# Editing a minibinder against a RelE/ParE family toxin

The target is a type II toxin-antitoxin system RelE/ParE family toxin from Erythrobacteraceae.

Target sequence: MKPIRFRREAEHDLREIIAYFDGVAPEALVRIADDIWRALELIRQFPAIGVRIEGRSFRRVVSRRYKFKIAYLNERDCVTVLGIFRHQDRES

Starting minibinder: NESMEAKHRLYSIILQTLEDKLAEAEASGTPEQRRELRRRVRDFRRAFRRMMRTPEMREWRRELRRQ

Co-folded model of the target and the binder:
């Protein structure tokens, strides 16, 4: 199975999510870690599972509990996480 | 083991974020901010140690030490 790598932008996204939840719900941080990790594990096991965005090379999955959107590339030698987004896209 | 490496990286990023916030609170925060962040860092460190004791993580750590 391929390794997972975090692009710098994705690490920055994680830091912002953690800083936000530490401010409003610090008791959730372990559950957030679990939620993101389970989504990453699913991507590792099934790299084509994410929805491919038309005209773009990356795919996206949504985490089960907190609905984080994880954008990634399925590359030859690795899965590269491009970004992790919470509710910033103004979901209805 | 690559699954375990990703899990370790994720938990490390979280801990570093909290430790950076604590360092700022130690430098210029209120006593309450420092107290709360110390507690949150301690709680997450405990959770991180529990995760590191799972059989899969212990095996991954042993593999790294042989290298």
């Amino acid at each position: 199975m391929k390794p997972i790598r975090f692009r710098r932008e994705a690490e920055h996204d994680l830091r912002e999510i953690i800083a936000y939840f530490d401010g409003v719900a610090p008791e959730a941080l372990v559950r957030i870690a679990d939620d993101i990790w389970r989504a990453l594990e699913l991507i590792r096991q099934f790299p084509a599972i994410g929805v491919r965005i038309e005209g773009r090379s990356f795919r996206r999955v949504v985490s089960r509990r907190y609905k984080f959107k994880i954008a990634y590339l399925n590359e030859r030698d690795c899965v590269t996480v491009l970004g992790i987004f919470r509710h910033q896209d103004r979901e209805s | 083991n690559e699954s375990m490496e990703a899990k370790h990286r994720l938990y490390s990023i979280i801990l570093q974020t909290l430790e950076d916030k604590l360092a700022e609170a130690e430098a210029s925060g209120t006593p309450e901010q420092r107290r709360e962040l110390r507690r949150r860092v301690r709680d997450f460190r405990r959770a991180f140690r529990r995760m590191m004791r799972t059989p899969e993580m212990r095996e991954w750590r042993r593999e790294l030490r042989r290298q």

All structures and effects on binding described here are computed, and none is measured by experiment.

## Step 1: Y11V and R40N

Against the starting design, Y11V with R40N likely loses on binding. Binder Y11 originally rests on target A33, while binder R40 lies against target D22 and P26, forming a salt bridge with the aspartate. Both replacements are shorter, and asparagine has no charge, but the mutant cannot be placed reliably, so the cause is uncertain. The start remains the current lead.

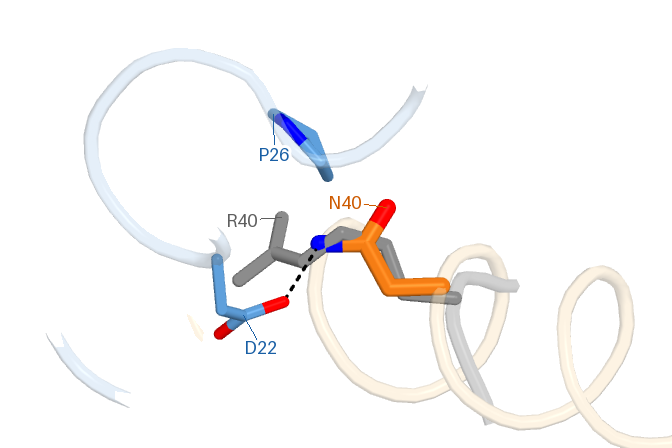
R40N is shown near target D22 and P26, with the old side chain gray, the new one orange and target residues blue. Here and below, any dashes link polar atoms that lie close in one sampled model; a bond that most other predictions lack is treated as absent in the text.

## Step 2: E19Q and K21L

E19Q and K21L leave the predicted grip about as it was, and neither is kept. Binder position 21 trades a salt bridge with target D22 for packing against target A19 and D22, perhaps an even exchange. Binder position 19 makes no lasting contact either way.

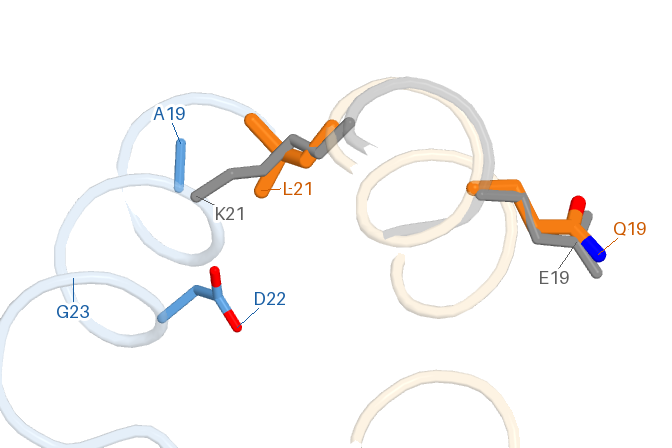
K21L and E19Q are shown with target A19, D22 and G23.

## Step 3: Y11F and L18I

The Y11F/L18I mutant looks like a setback for predicted binding. It removes the hydroxyl from the ring beside target A33 and moves the branch point of the side chain touching target D22 and L29. No dependable complex emerges to show which conservative edit matters.

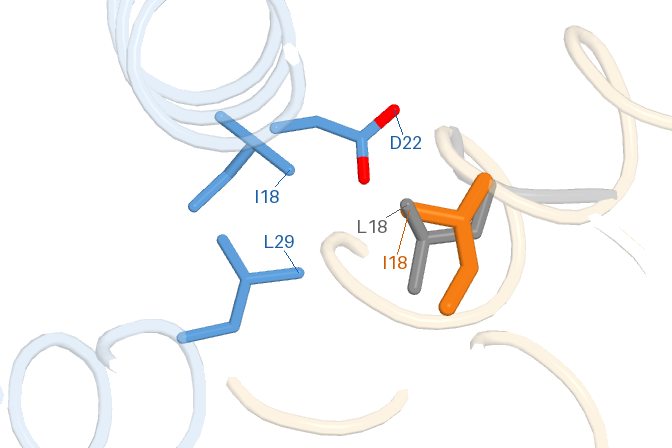
L18I is shown with target I18, D22 and L29.

## Step 4: R9K and F44D

For R9K with F44D, the computed effect on binding is strongly unfavorable. In the current lead, binder R9 touches target F6 and pairs with target E11, while binder F44 covers target V30. Putting a charge against that valine is plausibly costly, though the edits are not separated and the mutant's placement is uncertain.

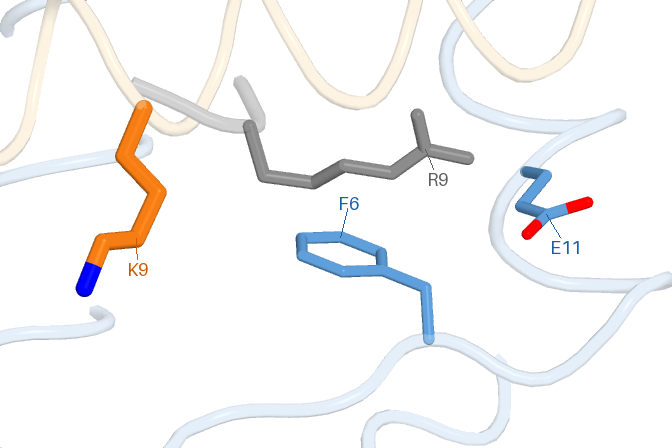
R9K is shown with target F6 and E11.

## Step 5: T17Q and R40K

Against the current lead, T17Q with R40K likely loses heavily on binding. Glutamine needs more room than binder T17, which fits against target R15 and I18. Lysine keeps the positive charge that binder R40 offers target D22. Without a trustworthy model of the mutant, crowding is only a guess.

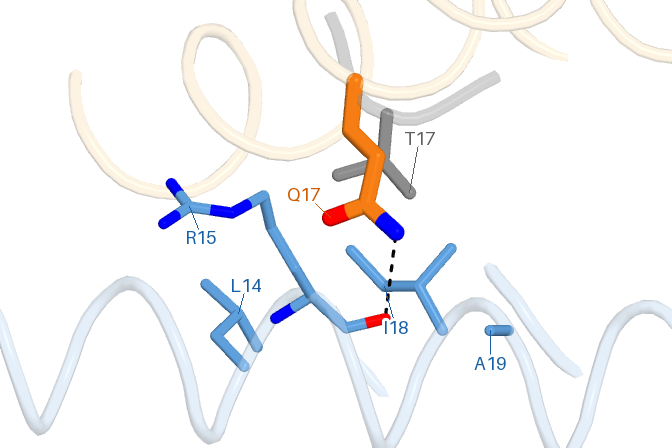
T17Q is shown with target L14, R15, I18 and A19.

## Step 6: L18M

L18M loosens the binder's predicted grip. The original leucine sits against target D22 and L29, and the mutant has no clear binding arrangement. Methionine is also hydrophobic, so leucine's particular shape may matter, which would fit step 3.

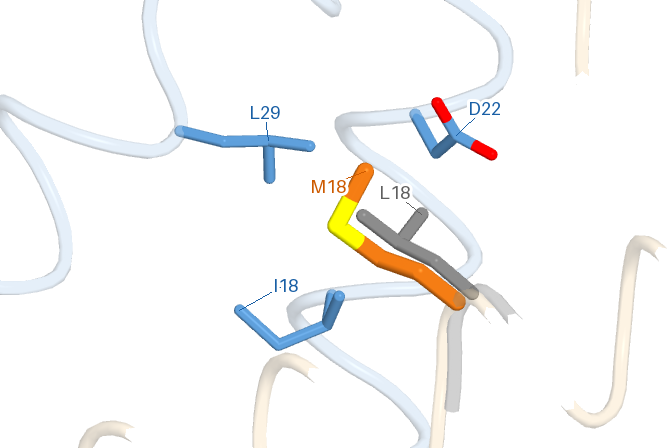
L18M is shown with target I18, D22 and L29.

## Step 7: L37F

The L37F mutant looks like a wash in the prediction and is set aside. From the binder's second helix, leucine and phenylalanine both only graze target D22, so the added bulk finds nothing new to cover.

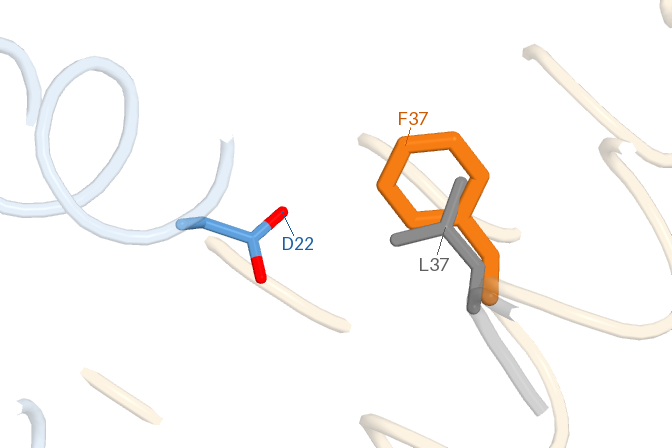
L37F is shown with target D22.

## Step 8: A6I and R9H

For A6I with R9H, the computed effect on binding is strongly favorable, and this becomes the current lead. On the first helix, binder A6 touches only target I4, whereas isoleucine also reaches target W37. Binder H9 stays against target F6 and replaces the salt bridge to target E11 with a hydrogen bond.

Elsewhere, binder M4, I13 and I14 gain contacts with target W37, I18 and L29, respectively, while binder L10 leaves target A33. Burying more hydrophobic surface may explain the gain, but neither edit can be credited alone.

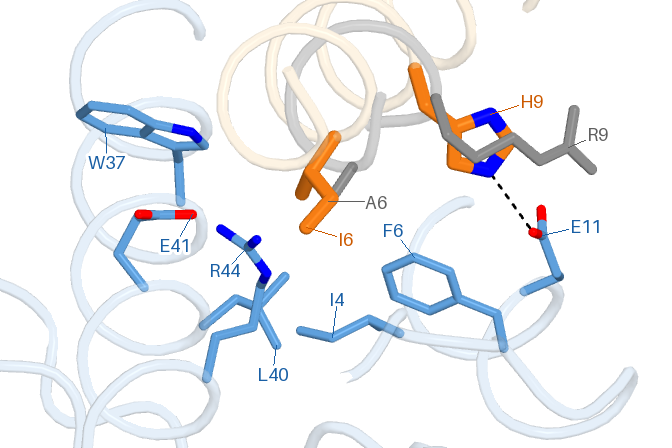
A6I and R9H are shown with target I4, F6, E11, W37 and their neighbors.

## Step 9: L10M and I14V

Against the current lead, L10M with I14V likely ties on binding, so the pair is dropped. Methionine keeps target L14 and W37 and exchanges target I36 for F6 and L40. The smaller valine keeps target I18 and L29 but loses A33. These and other shifts appear to cancel.

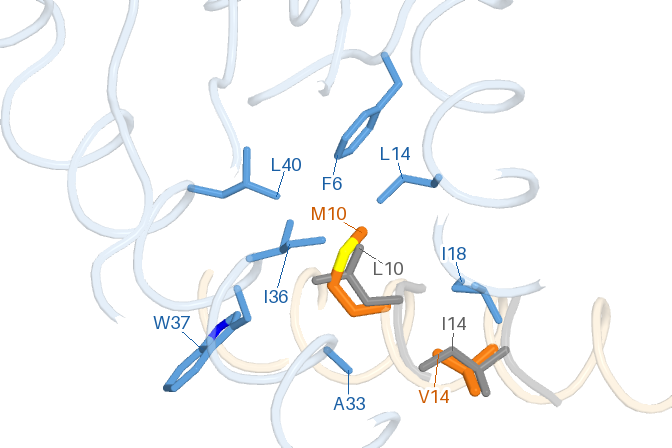
L10M and I14V are shown with target F6, L14, I18, A33, I36, W37 and L40.

## Step 10: I13E and L18S

I13E and L18S weaken the modelled grip. Binder I13 touches target I18; glutamate instead meets target L14 and pairs with target R15, but sits near the like charge of target E11. Serine at binder position 18 gives up target L29 and scarcely reaches D22. Repulsion, lost packing or both could be responsible.

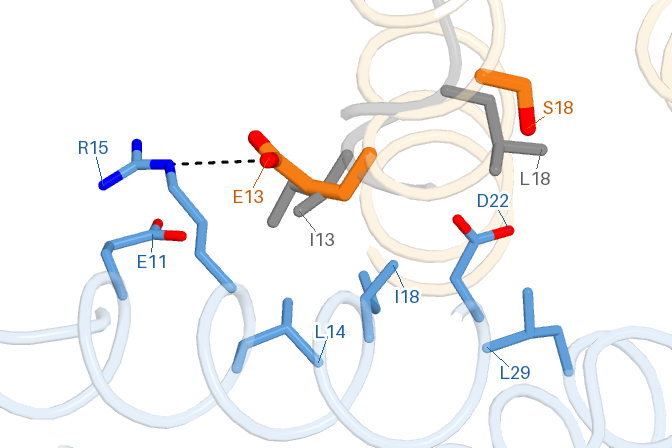
I13E and L18S are shown with target E11, L14, R15, I18, D22 and L29.

## Step 11: Q16E and K21L

The Q16E/K21L mutant looks like an improvement in predicted binding and becomes the current lead. Binder position 21 loses its salt bridge to target D22 and a hydrogen bond to the backbone of target A19, and leucine nestles against both residues. Binder position 16 has no persistent contact before or after. Since K21L was part of a tie in step 2, Q16E or the changed background may matter, but the contacts do not settle it.

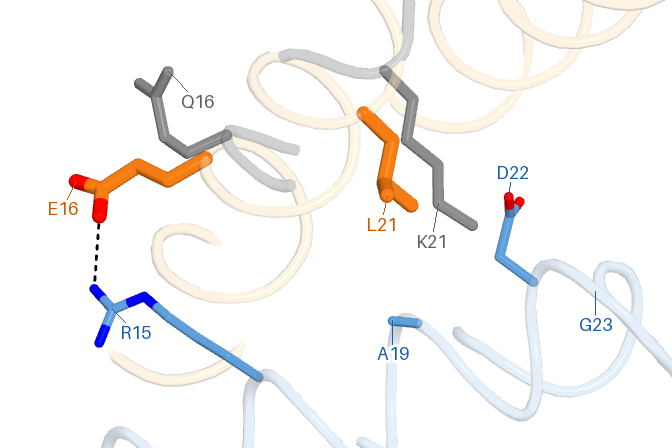
K21L and Q16E are shown with target R15, A19, D22 and G23.

## Step 12: S3N

For S3N, the computed effect on binding is strongly unfavorable. Both residues make a backbone hydrogen bond with target W37. Asparagine adds packing and another hydrogen bond there, but merely touches target E41, to which serine hydrogen-bonds. That bond, or serine's small size, seems worth more than the extra contacts.

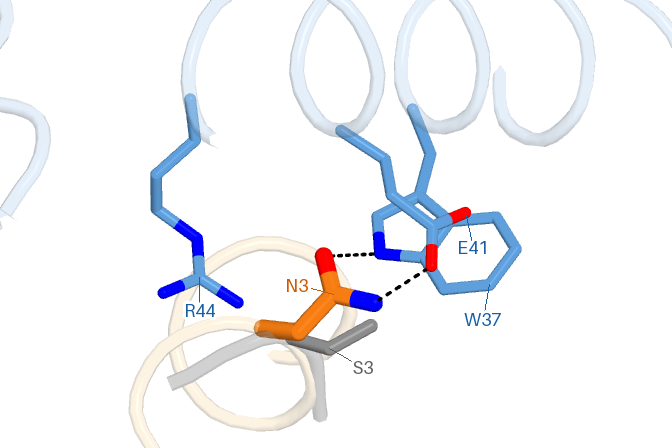
S3N is shown with target W37, E41 and R44.

## Step 13: L37Q

Against the current lead, L37Q likely wins on binding and is carried forward. Leucine only brushes target D22, whereas glutamine hydrogen-bonds to it. Together with the tie for phenylalanine in step 7, this suggests that the aspartate rewards a polar partner more than bulk.

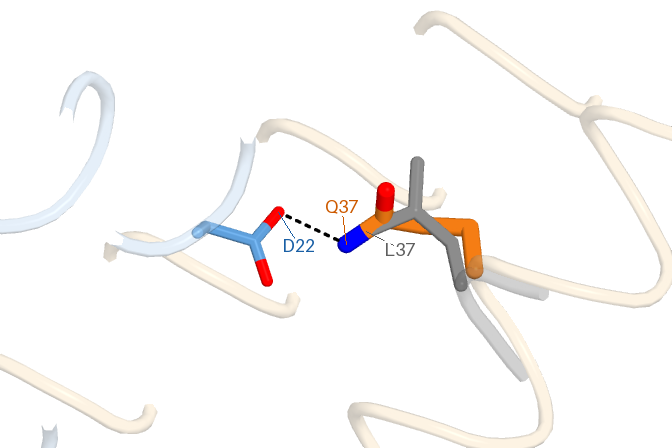
L37Q is shown with target D22.

## Step 14: Y11R

Y11R greatly loosens the predicted grip. Tyrosine lies on target A33, while arginine finds no stable partner. Binder M4 also leaves target W37, although binder F44 and A47 gain contacts with target L29 and V30, respectively. A flexible, charged side chain is probably a poor cover for this nonpolar spot.

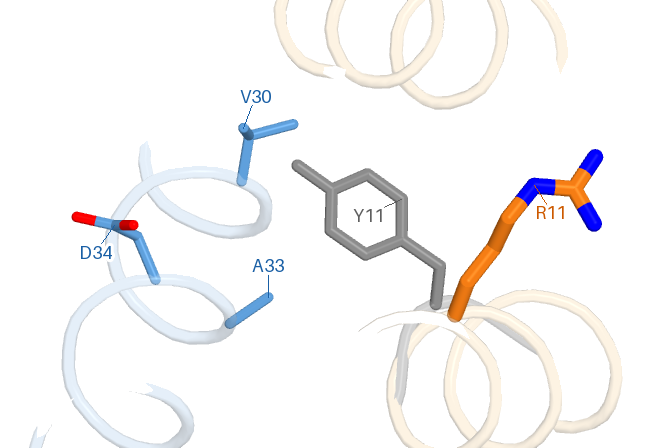
Y11R is shown with target V30, A33 and D34.

## Step 15: A47Y

The A47Y mutant looks like a step backward in predicted binding. On the second helix, tyrosine settles against target V30, which alanine hardly reaches. Binder L10 and T17 also gain contacts, but binder I14 loses target A33. The large ring may shift how the first helix sits.

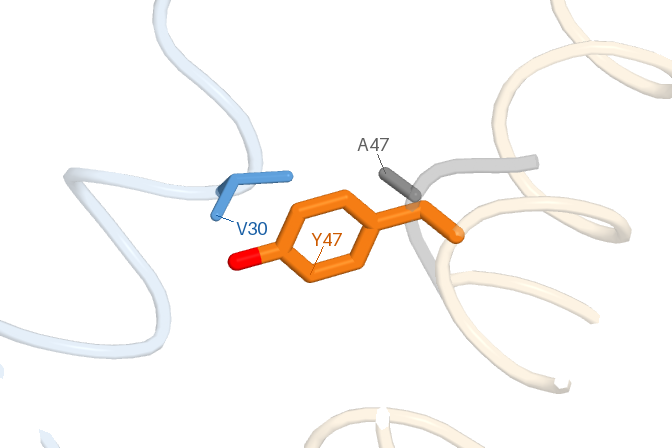
A47Y is shown with target V30.

## Step 16: E2P and M4P

For E2P with M4P, the expected effect on binding is unfavorable. Binder position 2 gives up target P3 and a salt bridge to target R44, touching target W37 instead, while binder position 4 loses that tryptophan. Proline restricts the backbone, so the pair may also reshape the start of the helix.

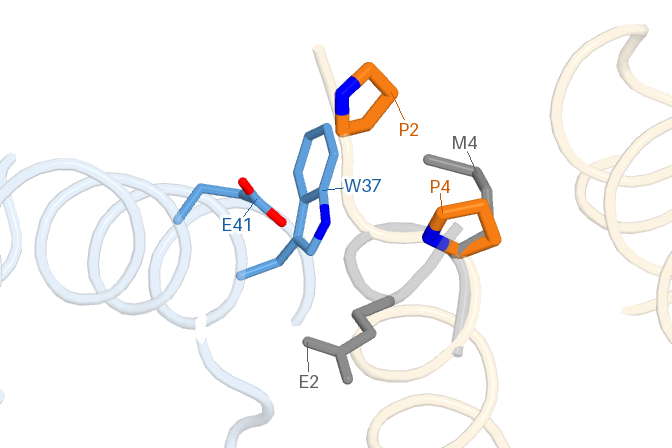
E2P and M4P are shown with target W37 and E41, with the old binder overlaid on the new pose.

## Step 17: E2V and L10M

Against the current lead, E2V with L10M likely loses on binding by a wide margin. Valine touches target M1 and R44 but cannot keep glutamate's salt bridge. Methionine retains target I36 and W37 and adds L14. Binder S3 and H9 lose their hydrogen bonds to target E41 and E11. The lost polar contacts may explain the drop, though neither edit is isolated.

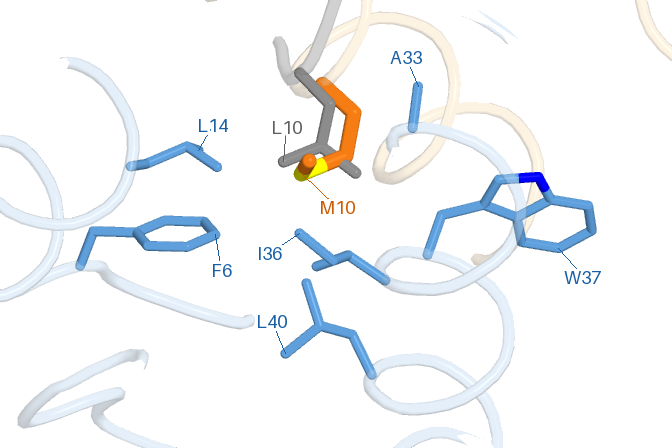
L10M is shown with target L14, I36, W37 and their neighbors.

## Step 18: N1D and R40K

N1D and R40K leave the modelled grip about the same and are not adopted. Binder position 1 has no steady partner in either form. Lysine preserves arginine's packing with target D22 and P26 and its salt bridge, and adds a hydrogen bond to the aspartate's backbone. This tolerance casts suspicion on T17Q in step 5, although the background differs.

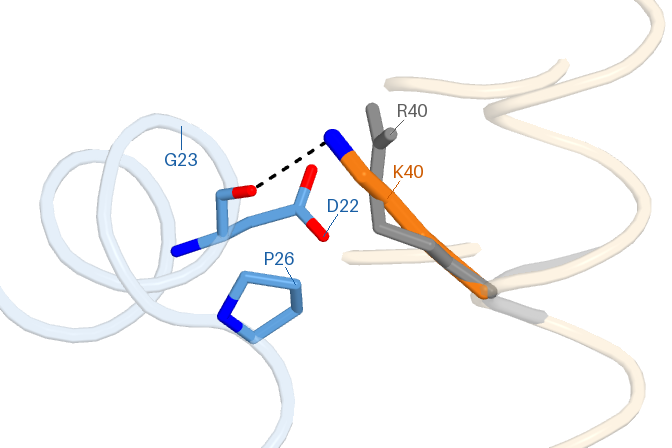
R40K is shown with target D22, G23 and P26.

## Step 19: K7Y and I14M

The K7Y/I14M mutant looks like a large setback for predicted binding. Tyrosine leans on target W37 as lysine does, and methionine adds target L29 to isoleucine's contacts with target I18 and A33. Binder F44, however, leaves target V30. The new side chains may unsettle the fit, but the contacts explain little of so large a loss.

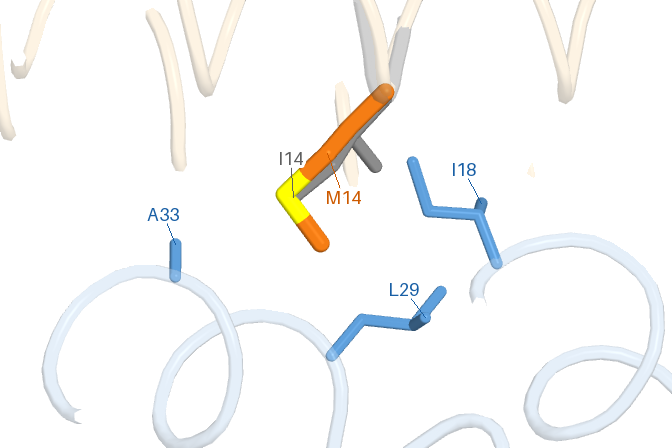
I14M is shown with target I18, L29 and A33.

## The final design

The best design comes from step 13 and carries A6I, R9H, Q16E, K21L and L37Q. It is predicted to bind far better than the start, with a confidently modelled interface.

Final sequence: NESMEIKHHLYSIILETLEDLLAEAEASGTPEQRREQRRRVRDFRRAFRRMMRTPEMREWRRELRRQ

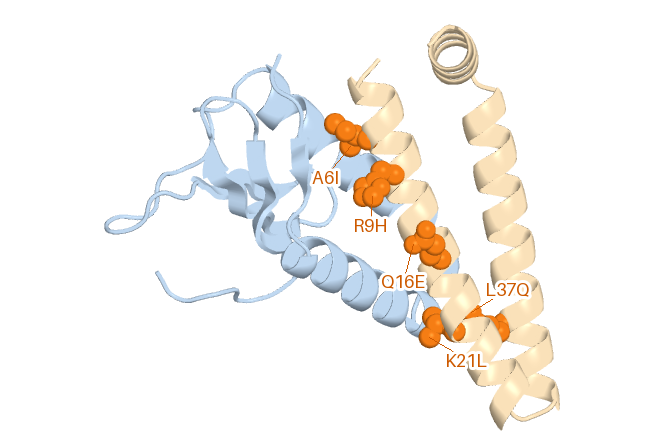
The final complex is shown with the target pale blue, the binder pale orange and side chains that differ from the start as orange spheres.

## What this target wants from a binder

The predictions favor a first helix with a largely hydrophobic face. Binder M4, I6, K7 and L10 gather around target W37, binder Y11 and I14 cover target A33, and binder I13, T17, L18 and L21 extend the packing to target L14, I18, L29 and A19, respectively. On the second helix, binder F44 covers target V30.

They also favor well-placed polar partners: an acid at binder position 2 for target R44, a small hydroxyl at 3 for target E41, and a hydrogen-bonding group at 9 for target E11. Target D22 appears best served by a hydrogen-bond donor at binder position 37 and a positive charge at 40.

The predictions argue against enlarging binder S3 or A47, reshaping binder L18 or putting a charge at binder position 11. With less certainty, since these edits come in pairs, they also discourage acids at binder positions 13 and 44 and prolines at the start of the first helix.